Side-chain substitutions in a nanobody designed against a Hyphomonadaceae endonuclease

The target is an endonuclease from Hyphomonadaceae: MSQGLFLGPSSKSRHVTPRRIKLNSGNHTQGNRILAKYDFIACYILANRKNGTLYTGVTSDLFQRMEQHKLRKGSMFAAKYGCDRLVWFARFPEMAPALQRESTIKGWPRRWKINLIEEHNPDWNDLSAQLSEYGW

The starting nanobody, numbered sequentially like the target, is: QVQLVESGGGLVQAGGSLRLSCVVSGSVSRIFAMGWYRQAPGKQRELVAAILSRGDTNYVDSVKGRFTISKDNAKKTVYLQMNSLKPEDTADYFCNLMGLSLIGDDVWGQGTQVTVSS

Modelled complex:
């Protein structure tokens, strides 16, 4: 994940234009859930509703970032359009590949973002309540 | 472990053609998409063309009508046919594989250089 965060996506409102499989929990886990010690680096997609406005972001700590989004402090764009439902994410061991994934998804047509979401989340459920099951 | 090996880059005159190949080796779980991206010096890496495992394709506007992405599942290969090449197409071209895992483990190739002379 990131320390020092490359804060570009989370600090910008420029994108108007908008499962449950336990990740290898032993891969980066020391059996400890202290977020400051073990980051949850992720690329993610928020929506305001099913088939609604999409926001793509990246973060070094998805737990903390979702708290910020729920309080409308995550990004100006997400706050403006009410995007606080976590509809998709992928976890990364490093910020660099997470940033690349974000750039990739931002370049996709909307239909492809929807396809990605619906592969594992066809009902666009808010996955934020389940993050502890994906954490390490 | 999955590896992507690109080939087919080179020097070509404007108006010419090249065919890039990306061979997938190793054990591959479910694939969501594969694609070609390019990066010119001092620029950000950008999508050129992508193909979903289900066959749907997408292209950046500047290459529509000139480039065609395709795949051969038996050879585990994705192709980019590049016609009517322009100097603006000069870049490193990278193959990408995006799987369906929630572990973000995109695979990228090492890149193949395409240089289009005027």
């Amino acid at each position: 994940m990131s320390q020092g965060l490359f804060l570009g996506p989370s600090s910008k409102s420029r994108h108007v234009t908008p499962r449950r499989i336990k990740l290898n929990s032993g891969n980066h886990t020391q059996g400890n859930r202290i977020l400051a010690k073990y980051d949850f680096i992720a690329c993610y997609i928020l929506a305001n509703r099913k088939n609604g406005t999409l926001y793509t972001g990246v973060t070094s700590d998805l737990f903390q970032r979702m708290e910020q989004h729920k309080l409308r402090k995550g990004s100006m764009f997400a706050a403006k359009y009410g995007c606080d439902r976590l509809v998709w994410f992928a976890r990364f061991p490093e910020m660099a590949p997470a940033l690349q994934r974000e750039s990739t998804i931002k370049g996709w047509p909307r239909r492809w973002k929807i396809n990605l979401i619906e592969e594992h989340n066809p009902d666009w459920n808010d996955l934020s309540a389940q993050l502890s099951e994906y954490g390490w | 472990q999955v590896q992507l090996v690109e080939s087919g880059g080179g020097l070509v005159q404007a108006g010419g053609s090249l065919r890039l190949s990306c061979v997938v080796s190793g054990s591959v779980s479910r694939i969501f998409a594969m694609g070609w991206y390019r990066q010119a010096p001092g620029k950000q890496r950008e999508l050129v063309a992508a193909i979903l495992s289900r066959g749907d394709t997408n292209y950046v506007d500047s290459v529509k009508g000139r480039f065609t992405i395709s795949k051969d599942n038996a050879k585990k290969t994705v192709y980019l046919q590049m016609n009517s090449l322009k100097p603006e197409d000069t870049a490193d071209y990278f193959c990408n594989l995006m799987g369906l895992s929630l572990i973000g483990d995109d695979v990228w190739g090492q890149g193949t250089q395409v240089t289009v002379s005027s």

All structures and binding outcomes described here come from prediction rather than experiment.

T57E yields a binder predicted to grip the target about as firmly as the baseline, initially the starting design. In CDR2, threonine and glutamate alike only graze the target's Trp112, so the added charge apparently finds little use, although the pose shifts. The substitution is set aside.

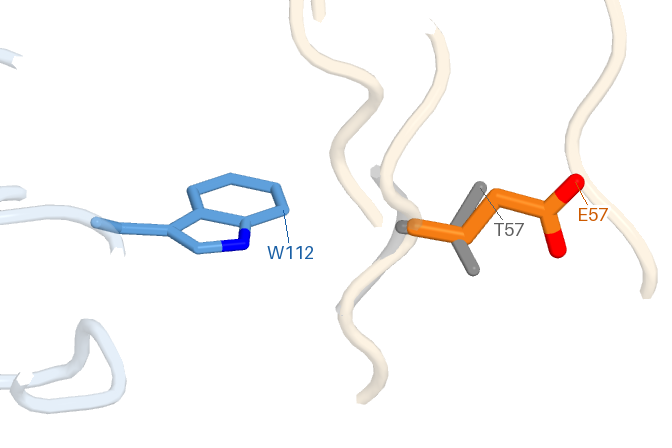
T57E beside target Trp112, with the old binder laid onto the new pose, the old side chain gray, the new orange and target residues blue. Only one of the repeated predictions is pictured each time, with dashes for its possible hydrogen bonds; some don't hold up in repeat predictions, and the text doesn't count them.

The binder bearing A50G and L102F is predicted to hold the target better than the baseline. In CDR2, Ala50 packs against target Trp112, whereas glycine hardly reaches it. In CDR3, Phe102 keeps leucine's packing with target Phe89 and Tyr134 and its backbone hydrogen bond to Arg91, and now also rests against that arginine. The pose shifts, and the backbone of binder Thr57 gains a hydrogen bond to target Arg111. Either the broader ring or the extra room near Trp112 could be responsible. Both substitutions enter the baseline.

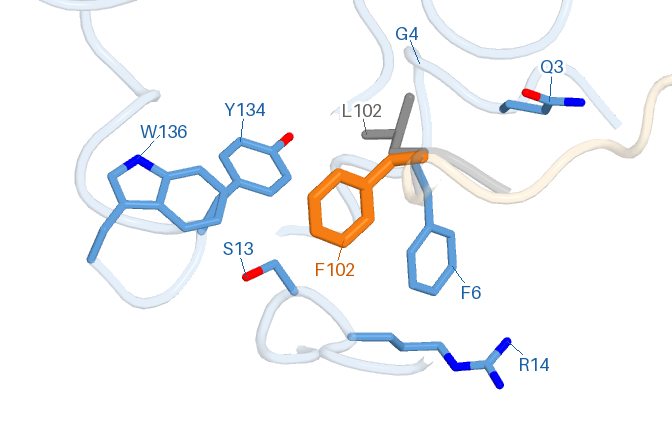
L102F among target residues including Phe6, Arg14, Tyr134 and Trp136.

There is reason to expect that R30V weakens binding. This CDR1 position trades a glancing contact with target His120 for one with Gln3. In the shifted pose, binder Ile31 and Lys71 pack against target Leu5, and binder Asn73 hydrogen-bonds to the backbone of target Phe6. These gains do not explain the decline, and the baseline stands.

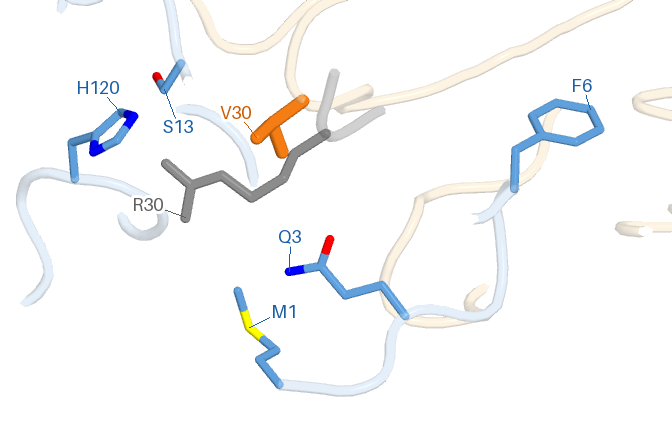
R30V with target Met1, Gln3, Phe6, Ser13 and His120.

If the binder takes on G50T and D56N, its engagement will likely be severely impaired. No reliable pose emerges. In the baseline, binder Asp56 forms a salt bridge with target Arg111 and a hydrogen bond with Trp112. Asparagine lacks the charge for that bridge, while a branched threonine at 50 may crowd Trp112. Their effects cannot be separated, and neither is kept.

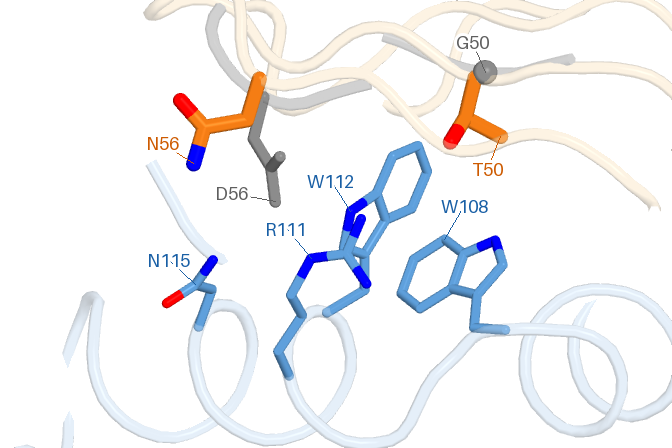
D56N and G50T laid onto the earlier pose, near target Trp108, Arg111, Trp112 and Asn115.

In the modelled complex, D106L greatly reduces affinity and is discarded. Asp106, in CDR3, lies against target Arg101 and forms a salt bridge with it, whereas the leucine mutant cannot be placed with confidence. Since this substitution is made alone, it suggests that a greasy side chain is a poor replacement for the carboxylate beside Arg101.

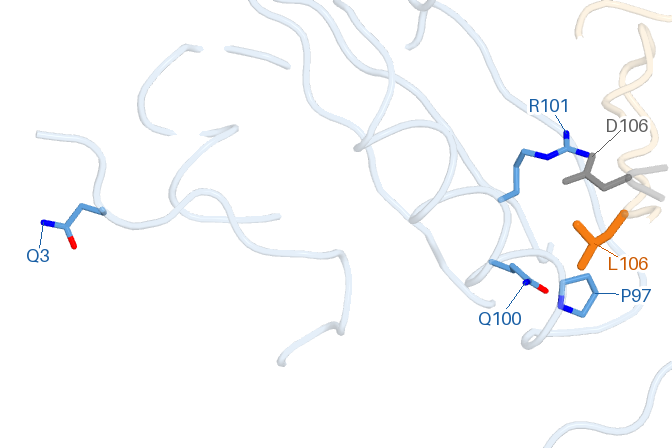
D106L with target Gln3, Pro97, Gln100 and Arg101.

Following R30G and D105S, the binder is predicted to bind far more weakly. Its position on the target becomes uncertain. Binder Arg30 and Asp105 only brush target His120 and Arg101, respectively, so direct contacts explain little. Greater CDR1 flexibility or the loss of negative charge near Arg101 might contribute. The baseline is unchanged.

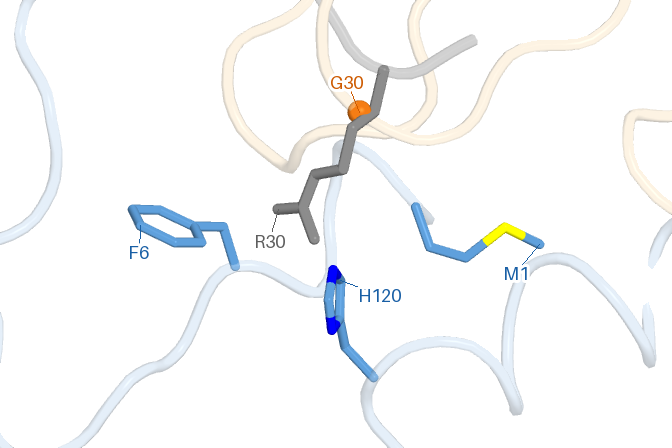
R30G laid onto the earlier pose, with target Met1, Phe6 and His120.

L52K with G104L yields a binder expected to grip much less firmly than the baseline. No dependable complex is obtained, and both are dropped. Leu52, in CDR2, packs against target Trp112 and Asn115, where lysine would bring a positive charge close to Arg111. Gly104, in CDR3, makes a backbone hydrogen bond with the target's strand at Arg91, a close approach that a leucine side chain could obstruct. Either may be at fault.

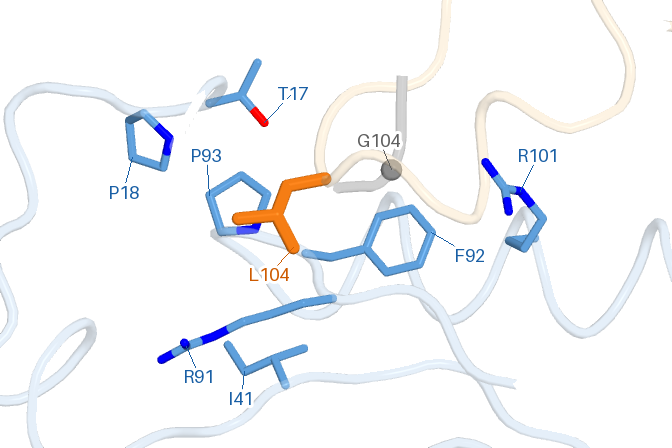
G104L laid onto the earlier pose, near target Pro18, Arg91, Phe92 and Arg101.

The mutant bearing L52Y and D106E is predicted to adhere far worse than the baseline. It too lacks a trustworthy pose and is set aside. Tyrosine may be too bulky for leucine's place against target Trp112 and Asn115, while glutamate preserves the charge facing target Arg101 but extends it by one carbon. Fit is thus a plausible problem at either site.

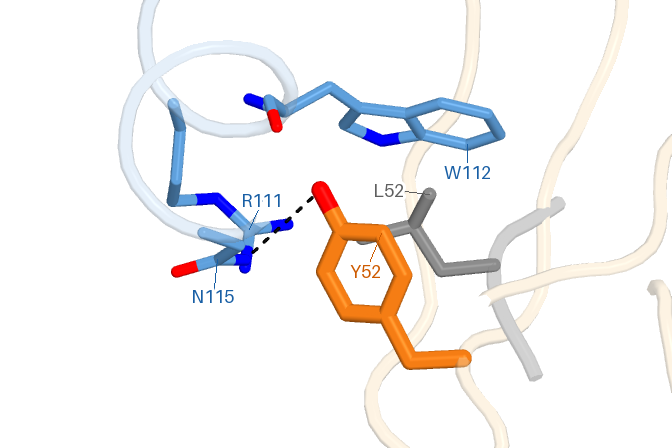
L52Y with target Arg111, Trp112 and Asn115.

There is reason to expect that L100Y with D106E makes binding much weaker. In CDR3, Tyr100 keeps leucine's packing against target Glu119 and adds His120. Glu106 retains the salt bridge to target Arg101 and adds packing and a hydrogen bond with Thr104. As the pose shifts, binder Tyr37 hydrogen-bonds to target Trp108, and binder Asn58 packs against and hydrogen-bonds to target Arg111. The richer contacts leave the outcome unexplained, and the baseline remains.

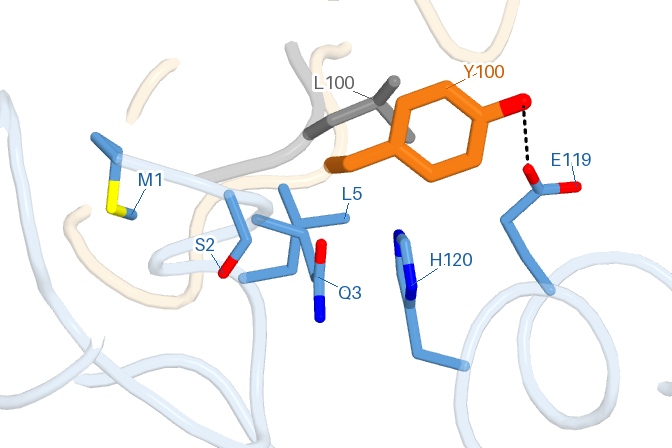
L100Y near target Gln3, Leu5, Glu119 and His120.

If the binder takes on T57E and N58H, its engagement will likely be enhanced. Glu57 keeps the backbone hydrogen bond to target Arg111, His58 packs against target Pro109 and Trp112 as asparagine did, and binder Asp56 gains packing against Arg111. A flat imidazole may suit those two rings better than an amide. The earlier neutral result for T57E hints that histidine matters more, but it came from a different baseline. Both are carried forward.

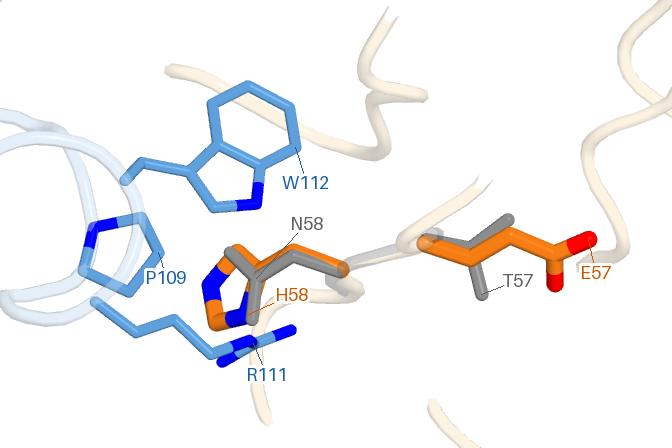
N58H and T57E with target Pro109, Arg111 and Trp112, the old binder laid onto the new pose.

In the modelled complex, R30K with L52F lowers affinity sharply. Neither arginine nor lysine at 30 has a stable target contact here, and Phe52 meets the same target residues as leucine, Trp112 and Asn115. Binder Leu47 gains packing against Trp112, while binder Asp56 loses its packing against Arg111. The larger ring may disturb the seating of CDR2, although the lysine cannot be excluded. Neither is retained.

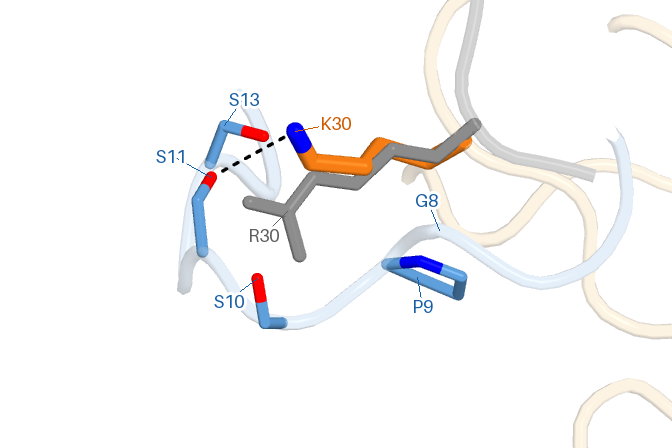
R30K beside target Gly8, Pro9, Ser10, Ser11 and Ser13.

Following I31D, the binder is predicted to bind far more weakly, so isoleucine stays. Ile31, in CDR1, packs against Leu5 and Phe6 near the target's N-terminus, while the aspartate mutant has no credible pose. A carboxylate is costly to strip of water, and these nonpolar partners probably offer nothing in return.

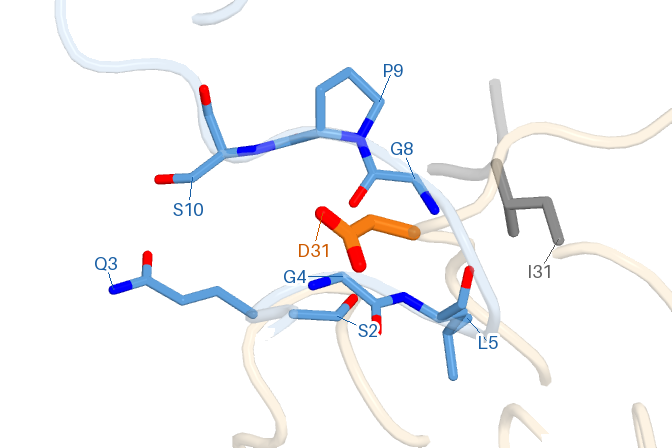
I31D laid onto the earlier pose, near target Gln3, Gly4, Leu5 and Pro9.

A33S with M98F yields a binder expected to grip much less firmly. Its placement is unresolved, and the baseline is kept. Ala33, in CDR1, lightly touches target Leu5 and Trp112, which may not welcome a hydroxyl. Met98, in CDR3, fits against target Arg101, Thr104 and Trp108, where a rigid ring might be harder to accommodate than a flexible chain. The blame cannot be apportioned.

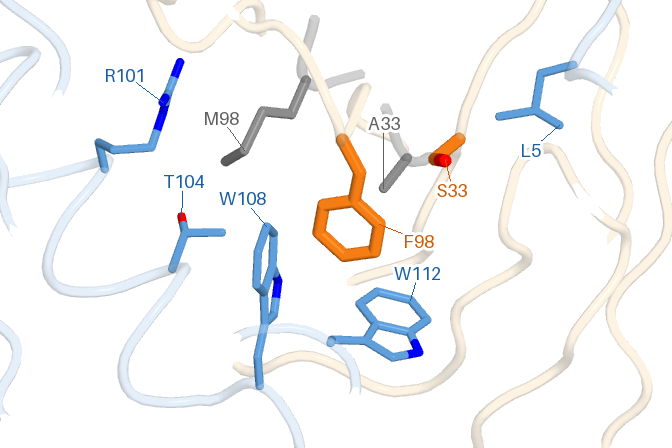
M98F and A33S laid onto the earlier pose, with target Leu5, Arg101, Thr104, Trp108 and Trp112.

The binder bearing M98R and S101E is predicted to stick far worse than the baseline. Again no convincing pose is found, and both are rejected. Arginine at 98 would face target Arg101, making repulsion a plausible cause. Binder Ser101 merely skims target Ala90, but the larger, charged glutamate could also contribute.

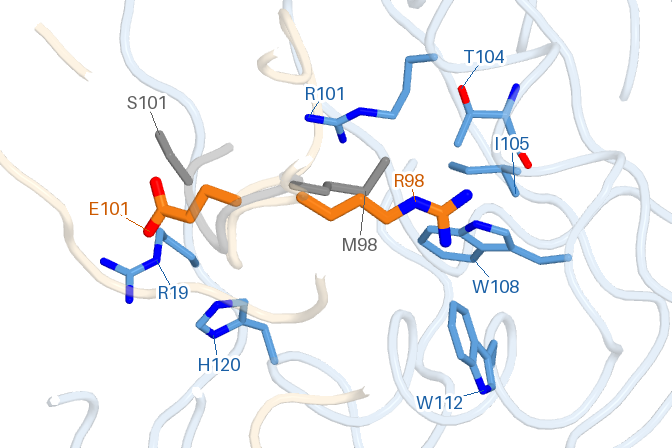
M98R and S101E laid onto the earlier pose, near target Arg19, Arg101, Trp108 and His120.

There is reason to expect that G50S with D106R weakens binding greatly. The mutant has no well-defined pose and is not pursued. Serine adds a polar side chain beside target Trp112, and arginine replaces the salt bridge to target Arg101 with like charges. The latter accords with the D106L result, though this pair does not isolate it.

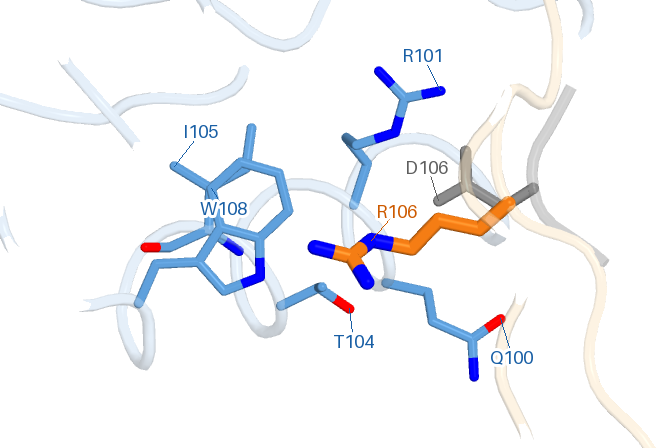
D106R laid onto the earlier pose, with target Gln100, Arg101, Thr104 and Trp108.

If the binder takes on M98E, its engagement will likely be enhanced. Glutamate gives up methionine's packing against target Thr104, keeps that against Arg101 and Trp108, and adds a salt bridge to Arg101. Elsewhere, binder Ala33 packs against target Trp112, the backbone of binder Leu100 hydrogen-bonds to target His120, and the binder's framework Trp108 meets target Thr104. An unbranched, acidic chain appears to suit this site, consistent with the poorer mutants containing phenylalanine or arginine. The substitution is adopted.

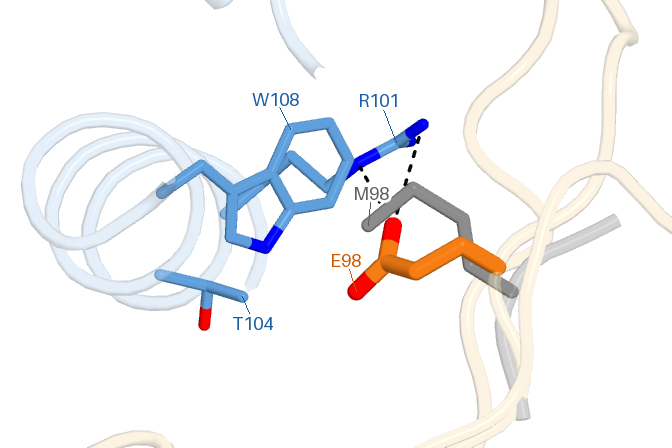
M98E with target Arg101, Thr104 and Trp108.

The best design combines A50G, T57E, N58H, M98E and L102F. It has a confidently modelled interface and is predicted to bind far better than the starting nanobody.

Its sequence is: QVQLVESGGGLVQAGGSLRLSCVVSGSVSRIFAMGWYRQAPGKQRELVAGILSRGDEHYVDSVKGRFTISKDNAKKTVYLQMNSLKPEDTADYFCNLEGLSFIGDDVWGQGTQVTVSS

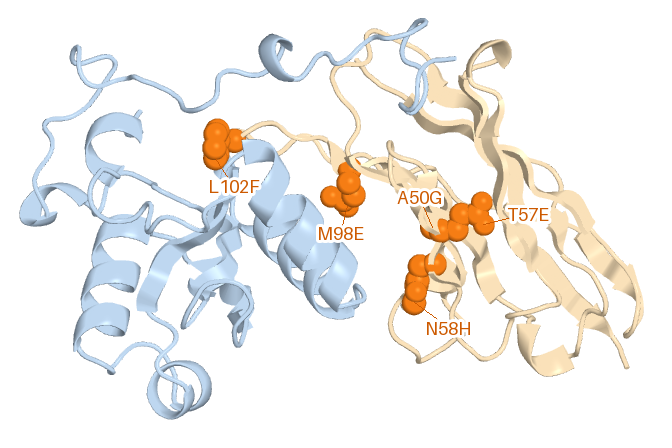
The final complex, with the target pale blue, the binder pale orange and side chains differing from the start as orange spheres.

The predictions favor a binder that answers the target's helical arginines with acids: Glu98 and Asp106 for Arg101, and Asp56 for Arg111. Around target Trp112 they favor close packing by binder Ala33, Leu52 and His58, with glycine at 50, while binder Phe32 covers target Trp108, Asn115, Leu116 and Glu119. Target Leu5 and Phe6 call for a hydrophobic partner such as Ile31. Along the target's strand, binder Phe102 packs against Phe89, and its backbone and that of Gly104 hydrogen-bond to Arg91. Arg30 is worth retaining, since every mutant replacing it fares worse and it pairs with target Glu119 in the final model.

The clearest things to avoid are leucine at binder position 106, aspartate at 31 and valine at 30. On the weaker evidence of paired substitutions, the predictions also disfavor positive charge facing target Arg101, glutamate at binder position 106, hydroxyl-bearing residues at 50, aromatics or lysine at 52, and added bulk at 104.